# Nanobody variants against a bacterial DUF4258 protein

The target is a bacterial DUF4258 domain-containing protein.

Target sequence: MEARDKPIRFTQHARLRLARGTTVEEVITCIRVAPWKPTTRGRWECLLEVSFEGFWNGRRYNRKQVRPIFVEEADAIVVITVYVYFLPKGGLKEENHAHHL

Starting nanobody, numbered sequentially along the chain: EVQLVESGGGLVQAGGSLRLSCAASGFTFTSHMFDWYRQAPGKQRVVVASILSSGSAYYSNSVKGRFTISRDNAKNTVYLQMNSLKPEDTAVYYCAAIPVSLDGEEYYTYWGQGTQVTVSS

All structures and binding outcomes here are computed predictions, not measurements.

## Step 1. Positions 33, 52 and 109

The nanobody takes lysine in place of Met33, threonine in place of Leu52 and phenylalanine in place of Thr109. In the parent, the best design so far, methionine and leucine lie against the target's Glu25 and Thr29, methionine also meets target Ile28, and threonine hydrogen-bonds to target Arg32.

Together the edits are expected to hurt badly. No reliable binding arrangement emerges, so contacts cannot explain the loss.

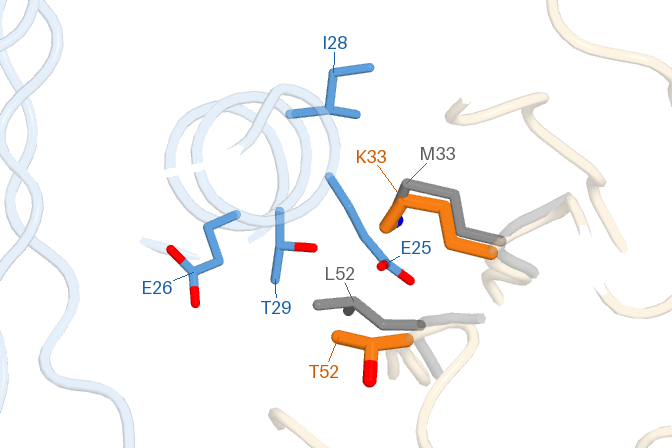
Lysine in place of Met33 and threonine in place of Leu52 near target Glu25, Ile28 and Thr29, with old side chains gray, new ones orange and target residues blue. Each close-up shows one of several predicted models, with close polar atoms joined by dashes; only those that persist from model to model count as bonds in the text.

## Step 2. Positions 33, 35 and 107

Leucine goes in place of Met33, glutamate in place of Asp35 and phenylalanine in place of Tyr107. The methionine covers target Glu25, Ile28 and Thr29, and the aspartate grazes target Arg32. The tyrosine contacts the target's Phe10, Val24 and Ile28 and hydrogen-bonds to its Arg15 and Ile8 backbone.

This combination is expected to help and becomes the parent. Binder Glu35 forms a salt bridge with target Arg32, while the leucine keeps only target Ile28 and the phenylalanine loses just the Arg15 bond. Glutamate's longer reach plausibly explains the gain, though no edit is isolated.

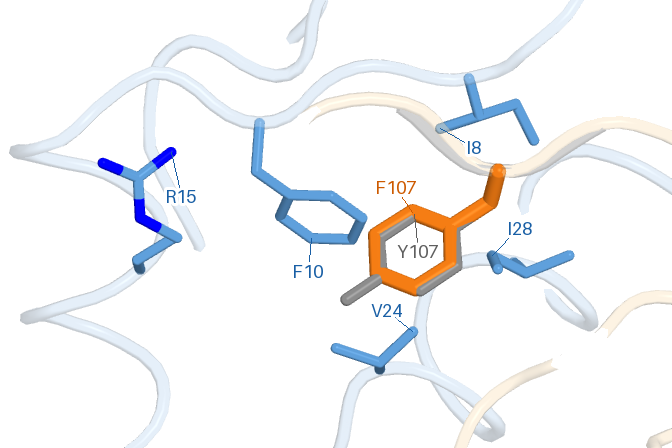
Phenylalanine in place of Tyr107, among target Ile8, Phe10, Arg15, Val24 and Ile28.

## Step 3. Position 106

The edit is isoleucine in place of Glu106, which lies along the target's Arg9 and forms a salt bridge with it.

It is expected to help and is carried forward. Isoleucine touches target Pro7 and Arg9, and the binder's Val47, Ile98 and Trp111 gain contacts. Covering nonpolar surface may be worth more here than the charge pair.

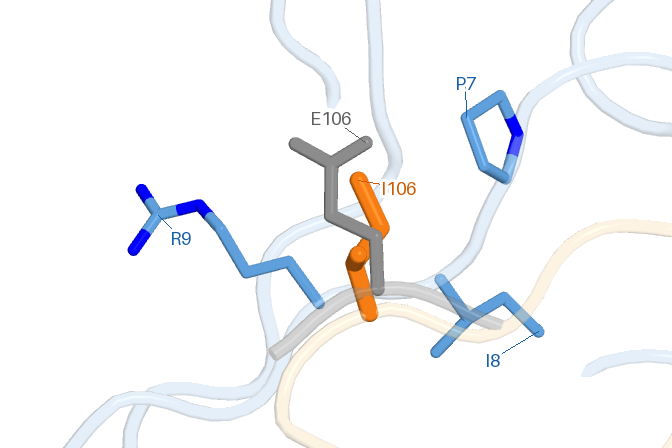
Isoleucine in place of Glu106, beside target Pro7, Ile8 and Arg9.

## Step 4. Position 107

Isoleucine stands in place of Phe107, whose ring extends from the CDR3 loop to target Phe10, Val24 and Ile28.

The edit is expected to hurt, so phenylalanine stays. Isoleucine keeps the backbone bond to target Ile8 but misses Val24, and binder Glu105 loses its backbone bond to target Phe10. A smaller, branched side chain probably fills this hydrophobic patch less well.

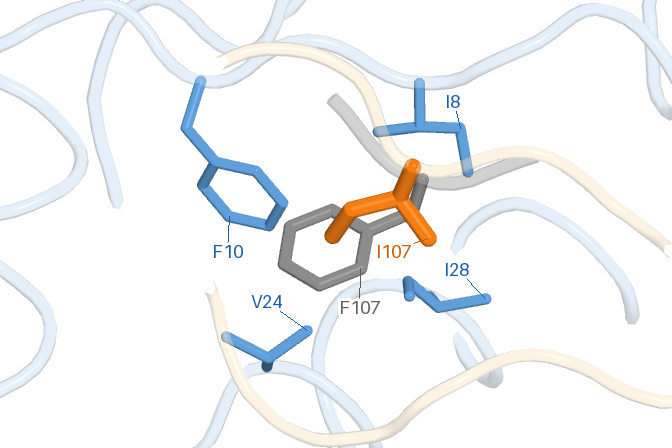
Isoleucine in place of Phe107, with target Ile8, Phe10, Val24 and Ile28.

## Step 5. Positions 53, 56 and 58

CDR2 receives proline in place of Ser53, lysine in place of Ser56 and alanine in place of Tyr58. Ser53 hydrogen-bonds to target Glu25 through both backbone and side chain, and Ser56 brushes target Ser51. Tyr58 rests on the target's Thr29, Leu48 and Val50 and bonds to its Ser51 backbone.

These edits are expected to hurt greatly, and the variant cannot be placed confidently. Proline lacks a backbone NH and alanine lacks a ring, so either could be responsible.

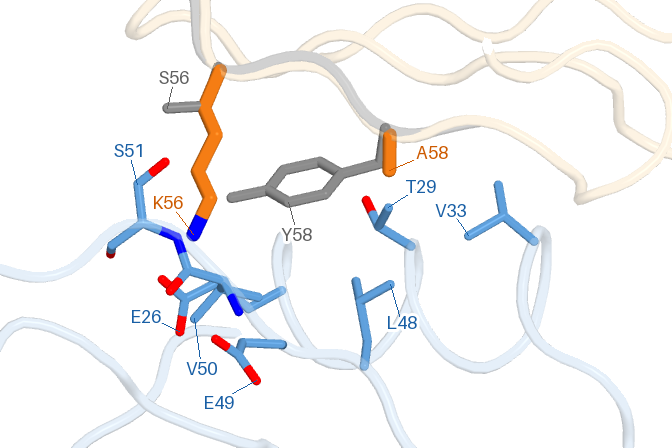
Alanine in place of Tyr58 and lysine in place of Ser56, overlaid on the parent's pose near target Thr29, Leu48, Val50 and Ser51.

## Step 6. Positions 50, 108 and 109

This variant has methionine in place of Ser50, proline in place of Tyr108 and aspartate in place of Thr109. The serine hydrogen-bonds to target Thr29, the tyrosine leans on target Pro7, and the threonine bonds to target Arg32.

The set is expected to hurt severely. The nanobody shifts, with methionine against target Ile28, Thr29 and Arg32, while proline and aspartate contribute little contact. Crowding at position 50 and a disturbed CDR3 are both plausible causes.

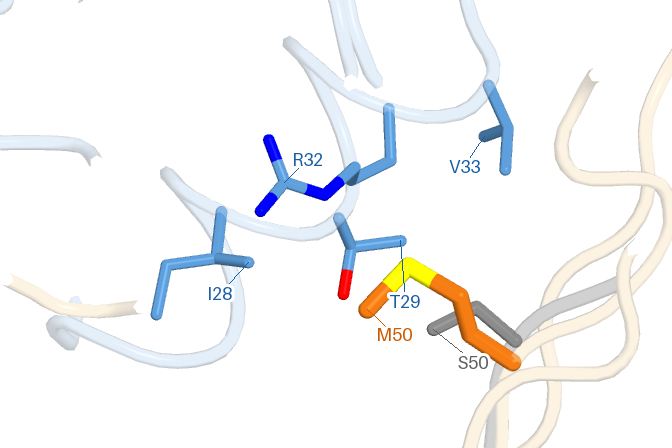
Methionine in place of Ser50, near target Ile28, Thr29, Arg32 and Val33.

## Step 7. Positions 58, 102 and 108

The edits are alanine in place of Tyr58, tyrosine in place of Leu102 and leucine in place of Tyr108. Tyr58 spans target Thr29, Leu48 and Val50, binder Leu102 has no lasting partner, and Tyr108 meets target Pro7.

They are expected to hurt considerably. In a shifted pose, the new tyrosine reaches target Arg15 and Leu16, but positions 58 and 108 disengage. The added contact apparently cannot repay those losses.

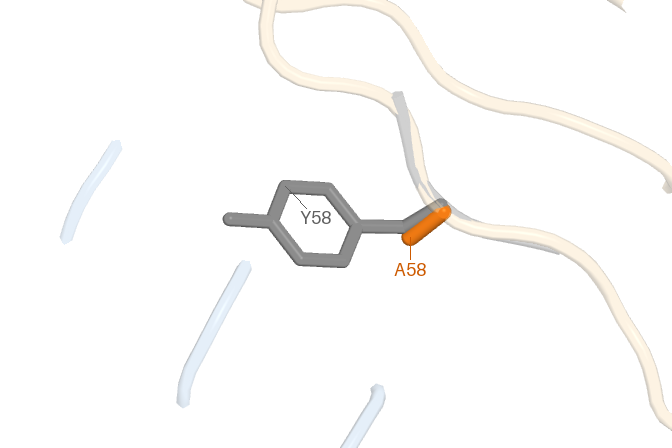
Alanine in place of Tyr58, with the parent overlaid on the new pose and no target residue near enough to draw.

## Step 8. Positions 33, 50 and 98

Serine comes in place of Leu33, isoleucine in place of Ser50 and valine in place of Ile98. Both outgoing hydrophobic residues touch target Ile28, and the old serine bonds to target Thr29.

This trio is expected to hurt sharply and yields no trustworthy pose. Thinner cover over target Ile28 or added bulk at position 50 might contribute.

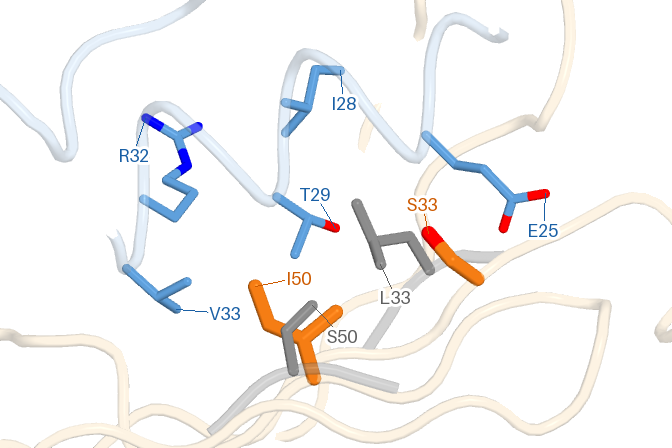
Isoleucine in place of Ser50 and serine in place of Leu33, near target Glu25, Ile28, Thr29 and Arg32.

## Step 9. Positions 33, 104 and 107

Methionine returns in place of Leu33 and tyrosine in place of Phe107, with glutamine in place of Gly104. The leucine touches target Ile28, the phenylalanine covers target Phe10, Val24 and Ile28, and the glycine skims target Arg15.

Expected to help, these edits form the new parent. Methionine adds contact with target Glu25, tyrosine keeps the ring's partners, and glutamine hardly engages Arg15. Methionine's reach is a possible reason, but the credit cannot be divided.

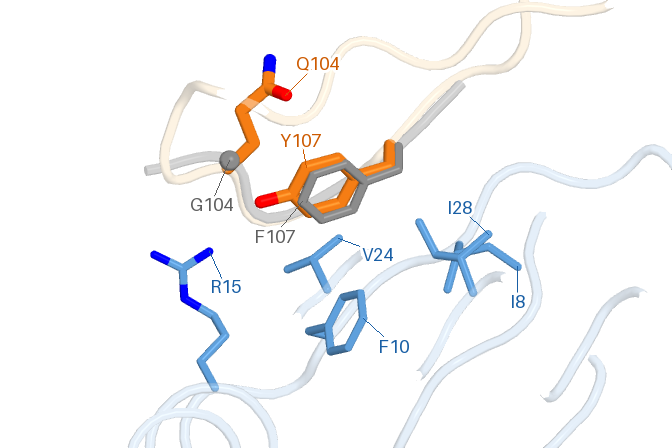
Tyrosine in place of Phe107 and glutamine in place of Gly104, with target Phe10, Arg15, Val24 and Ile28.

## Step 10. Position 100

Threonine is tried in place of Val100, which sits against target Glu25.

The edit is expected to make little difference, and valine remains. The similarly shaped threonine keeps the contact and adds a hydrogen bond to Glu25, which may only offset the cost of shedding water.

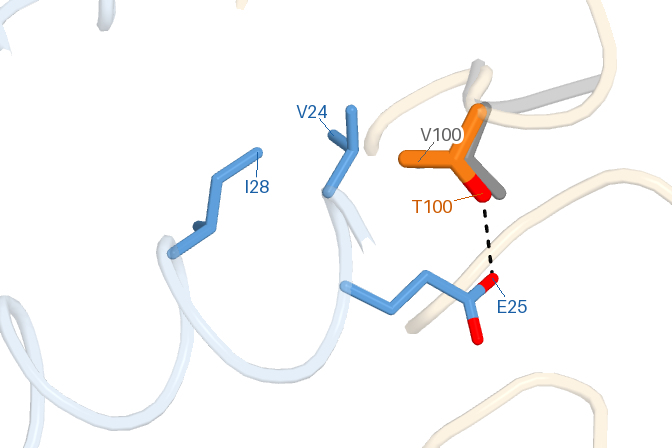
Threonine in place of Val100, beside target Val24, Glu25 and Ile28.

## Step 11. Position 107

Arginine goes in place of Tyr107, which pairs with the target's Ile8 backbone and covers its Phe10, Val24 and Ile28.

This single edit is expected to hurt greatly. Arginine loses all those contacts and merely brushes target Pro7, while the binder's Glu105, Tyr108 and Thr109 also lose interactions. A charge probably cannot settle on the hydrophobic patch, which loosens the surrounding loop.

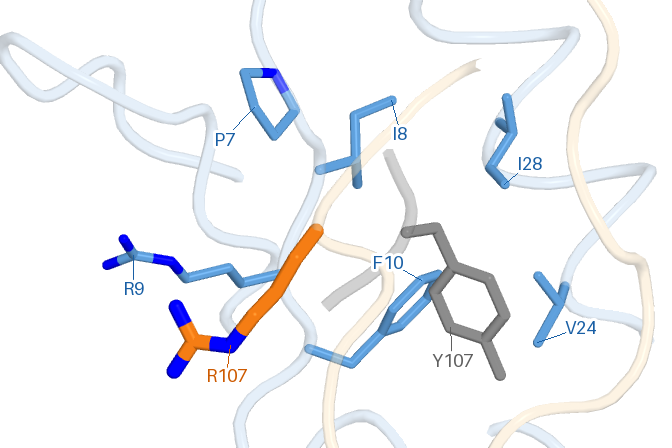
Arginine in place of Tyr107, with target Pro7, Ile8, Phe10, Val24 and Ile28.

## Step 12. Positions 52, 58 and 108

The binder takes lysine in place of Leu52, isoleucine in place of Tyr58 and valine in place of Tyr108. On the target, the first old residue touches Glu25 and Thr29, the second Thr29, Leu48 and Val50, and the third Pro7.

The combination is expected to hurt badly. Lysine gains a salt bridge to target Glu26 but leaves Thr29, isoleucine misses target Val50, and valine retains Pro7. Binder Glu105 also releases target Arg9 and Phe10. These scattered losses seem to outweigh the new charge pair.

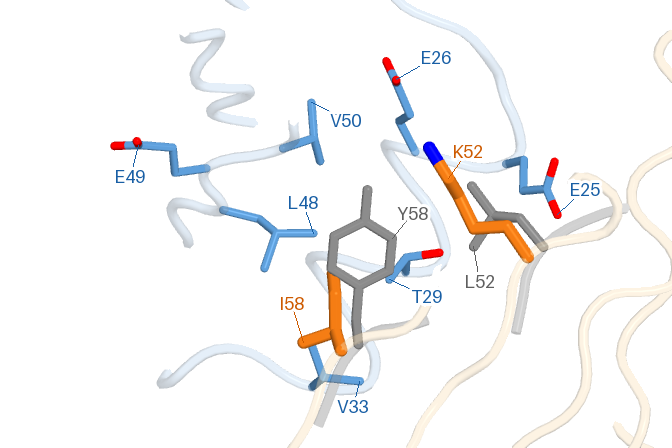
Isoleucine in place of Tyr58 and lysine in place of Leu52, near target Glu25, Glu26, Thr29, Leu48 and Val50.

## Step 13. Position 103

Arginine appears in place of Asp103, which makes only glancing contact with target Arg15.

It is expected neither to help nor to hurt, and the parent stands. Arginine is equally detached, suggesting that charge matters little at this peripheral position.

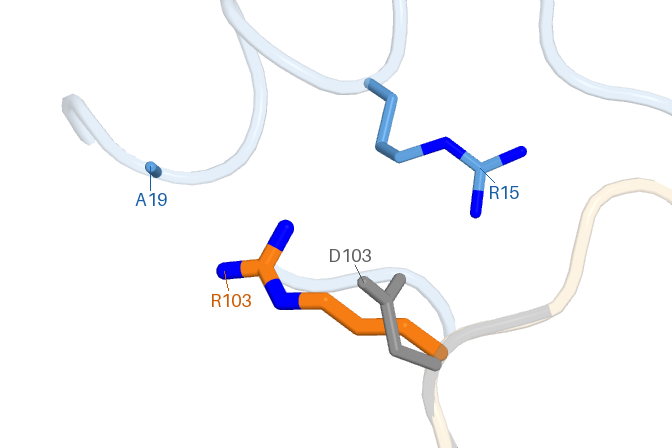
Arginine in place of Asp103, near target Arg15 and Ala19.

## Step 14. Positions 100, 103 and 105

Threonine goes in place of both Val100 and Asp103, and aspartate in place of Glu105. The valine touches target Glu25, and Asp103 grazes target Arg15. Glu105 forms a salt bridge with target Arg9 and a backbone bond with target Phe10.

Binding is expected to stay about level, so the edits are not kept. Thr100 bonds to target Glu25 and Thr103 meets target Arg15, while Asp105 loses Arg9 but keeps the backbone bond. Either the salt bridge is dispensable or the new contacts may compensate.

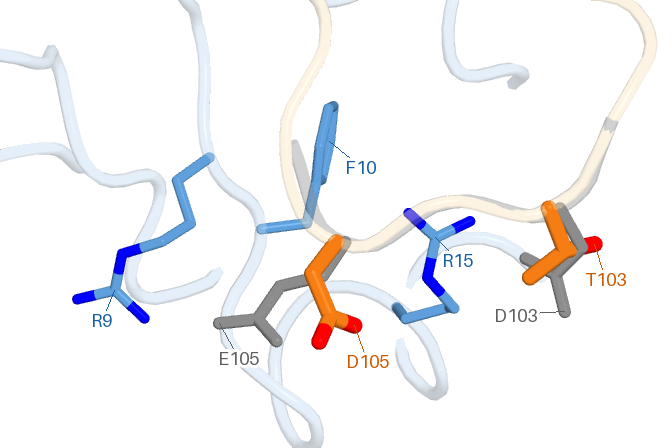
Aspartate in place of Glu105 and threonine in place of Asp103, with target Arg9, Phe10 and Arg15.

## Step 15. Positions 53, 58 and 107

Asparagine comes in place of Ser53, which bonds to target Glu25, and leucine in place of both Tyr58 and Tyr107. The first ring covers target Thr29, Leu48 and Val50, and the second target Phe10, Val24 and Ile28.

These edits are expected to hurt severely. Asparagine retains only the backbone bond, and the leucine side chains reach only target Thr29 and Phe10, respectively. Leucine likely offers too little surface, though the serine's lost bond may also count.

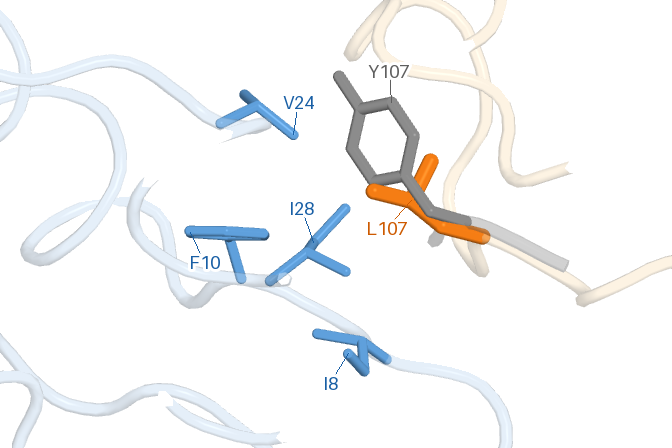
Leucine in place of Tyr107, among target Ile8, Phe10, Val24 and Ile28.

## Step 16. Positions 33, 53 and 108

The variant carries glutamate in place of Met33, methionine in place of Ser53 and lysine in place of Tyr108. The parent's methionine lies on target Glu25 and Ile28, its serine bonds to that same glutamate, and its tyrosine meets target Pro7.

The edits are expected to hurt heavily, leaving the pose uncertain. Repulsion between the new glutamate and target Glu25 is one possible cause.

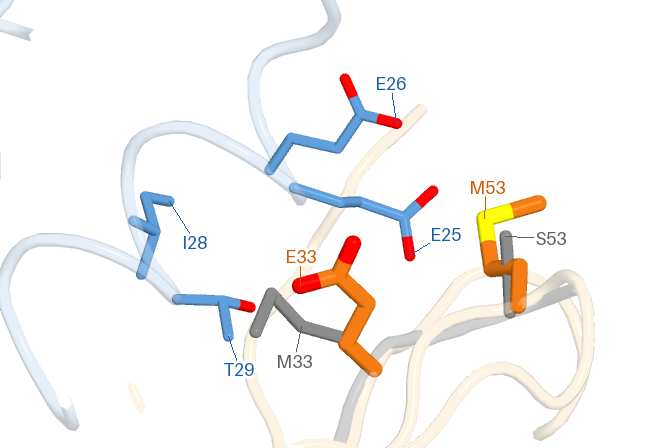
Glutamate in place of Met33 and methionine in place of Ser53, overlaid on the parent's pose near target Glu25, Glu26, Ile28 and Thr29.

## Step 17. Positions 33, 103 and 108

Aspartate stands in place of Met33, tyrosine in place of Asp103 and threonine in place of Tyr108. On the target, the old residues respectively cover Glu25 and Ile28, skim Arg15 and touch Pro7.

This set is expected to hurt greatly and is dropped. Without a dependable pose the cause is unclear, although an acid again replaces the methionine facing target Glu25.

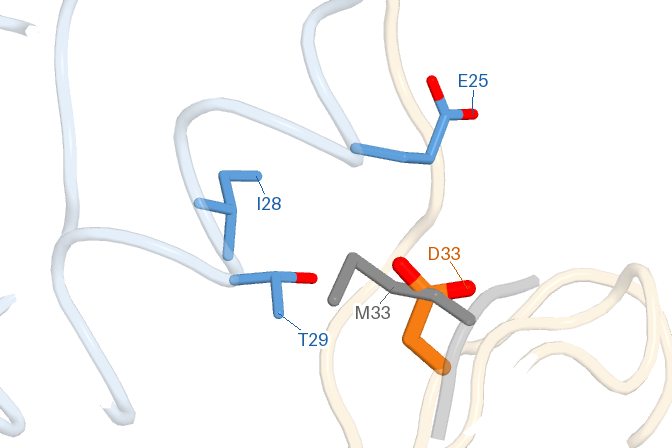
Aspartate in place of Met33, near target Glu25, Ile28 and Thr29.

## What this target wants

The best design is the parent from step 9, predicted to bind far better than the start. Its net edits are glutamate in place of Asp35, glutamine in place of Gly104 and isoleucine in place of Glu106.

Final sequence: EVQLVESGGGLVQAGGSLRLSCAASGFTFTSHMFEWYRQAPGKQRVVVASILSSGSAYYSNSVKGRFTISRDNAKNTVYLQMNSLKPEDTAVYYCAAIPVSLDQEIYYTYWGQGTQVTVSS

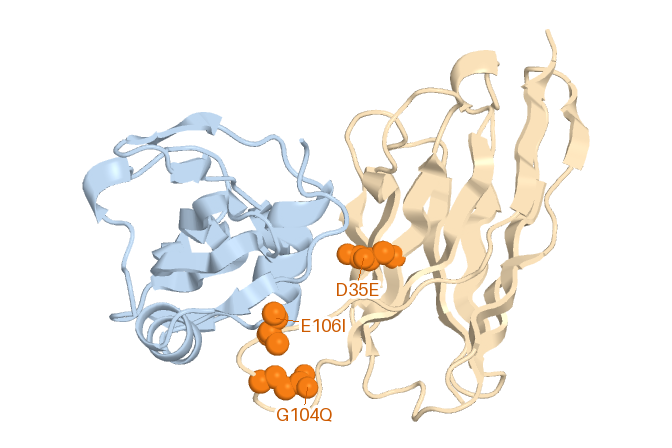
The final complex, with the target pale blue, the binder pale orange and side chains that differ from the start as orange spheres.

The predictions favor a CDR3 that pairs with the target's strand, using the backbones of binder residues 105 and 107 to hold target Phe10 and Ile8. The clearest side-chain preferences come from single edits: an aromatic ring at 107 over target Phe10, Val24 and Ile28, and hydrophobic isoleucine rather than glutamate at 106 against target Pro7 and Arg9.

Along the target's helix, the evidence comes from combined edits and is less certain. The favored binder has methionine at 33 against target Glu25 and Ile28, glutamate at 35 reaching target Arg32, and small hydrogen-bonding serines at 50 and 53 facing target Thr29 and Glu25. Its Leu52 also covers the helix, its Tyr58 extends to target Leu48 and Val50, and its Tyr108 rests on target Pro7.

Binder positions 100 and 103 tolerate some variation without predicted gain. The predictions argue against a charged or smaller aliphatic residue at 107 and, more tentatively, against charge at 33, bulk at 50 and loss of the rings at 58 and 108. They favor preserving aromatic cover and backbone pairing over adding an isolated hydrogen bond or salt bridge.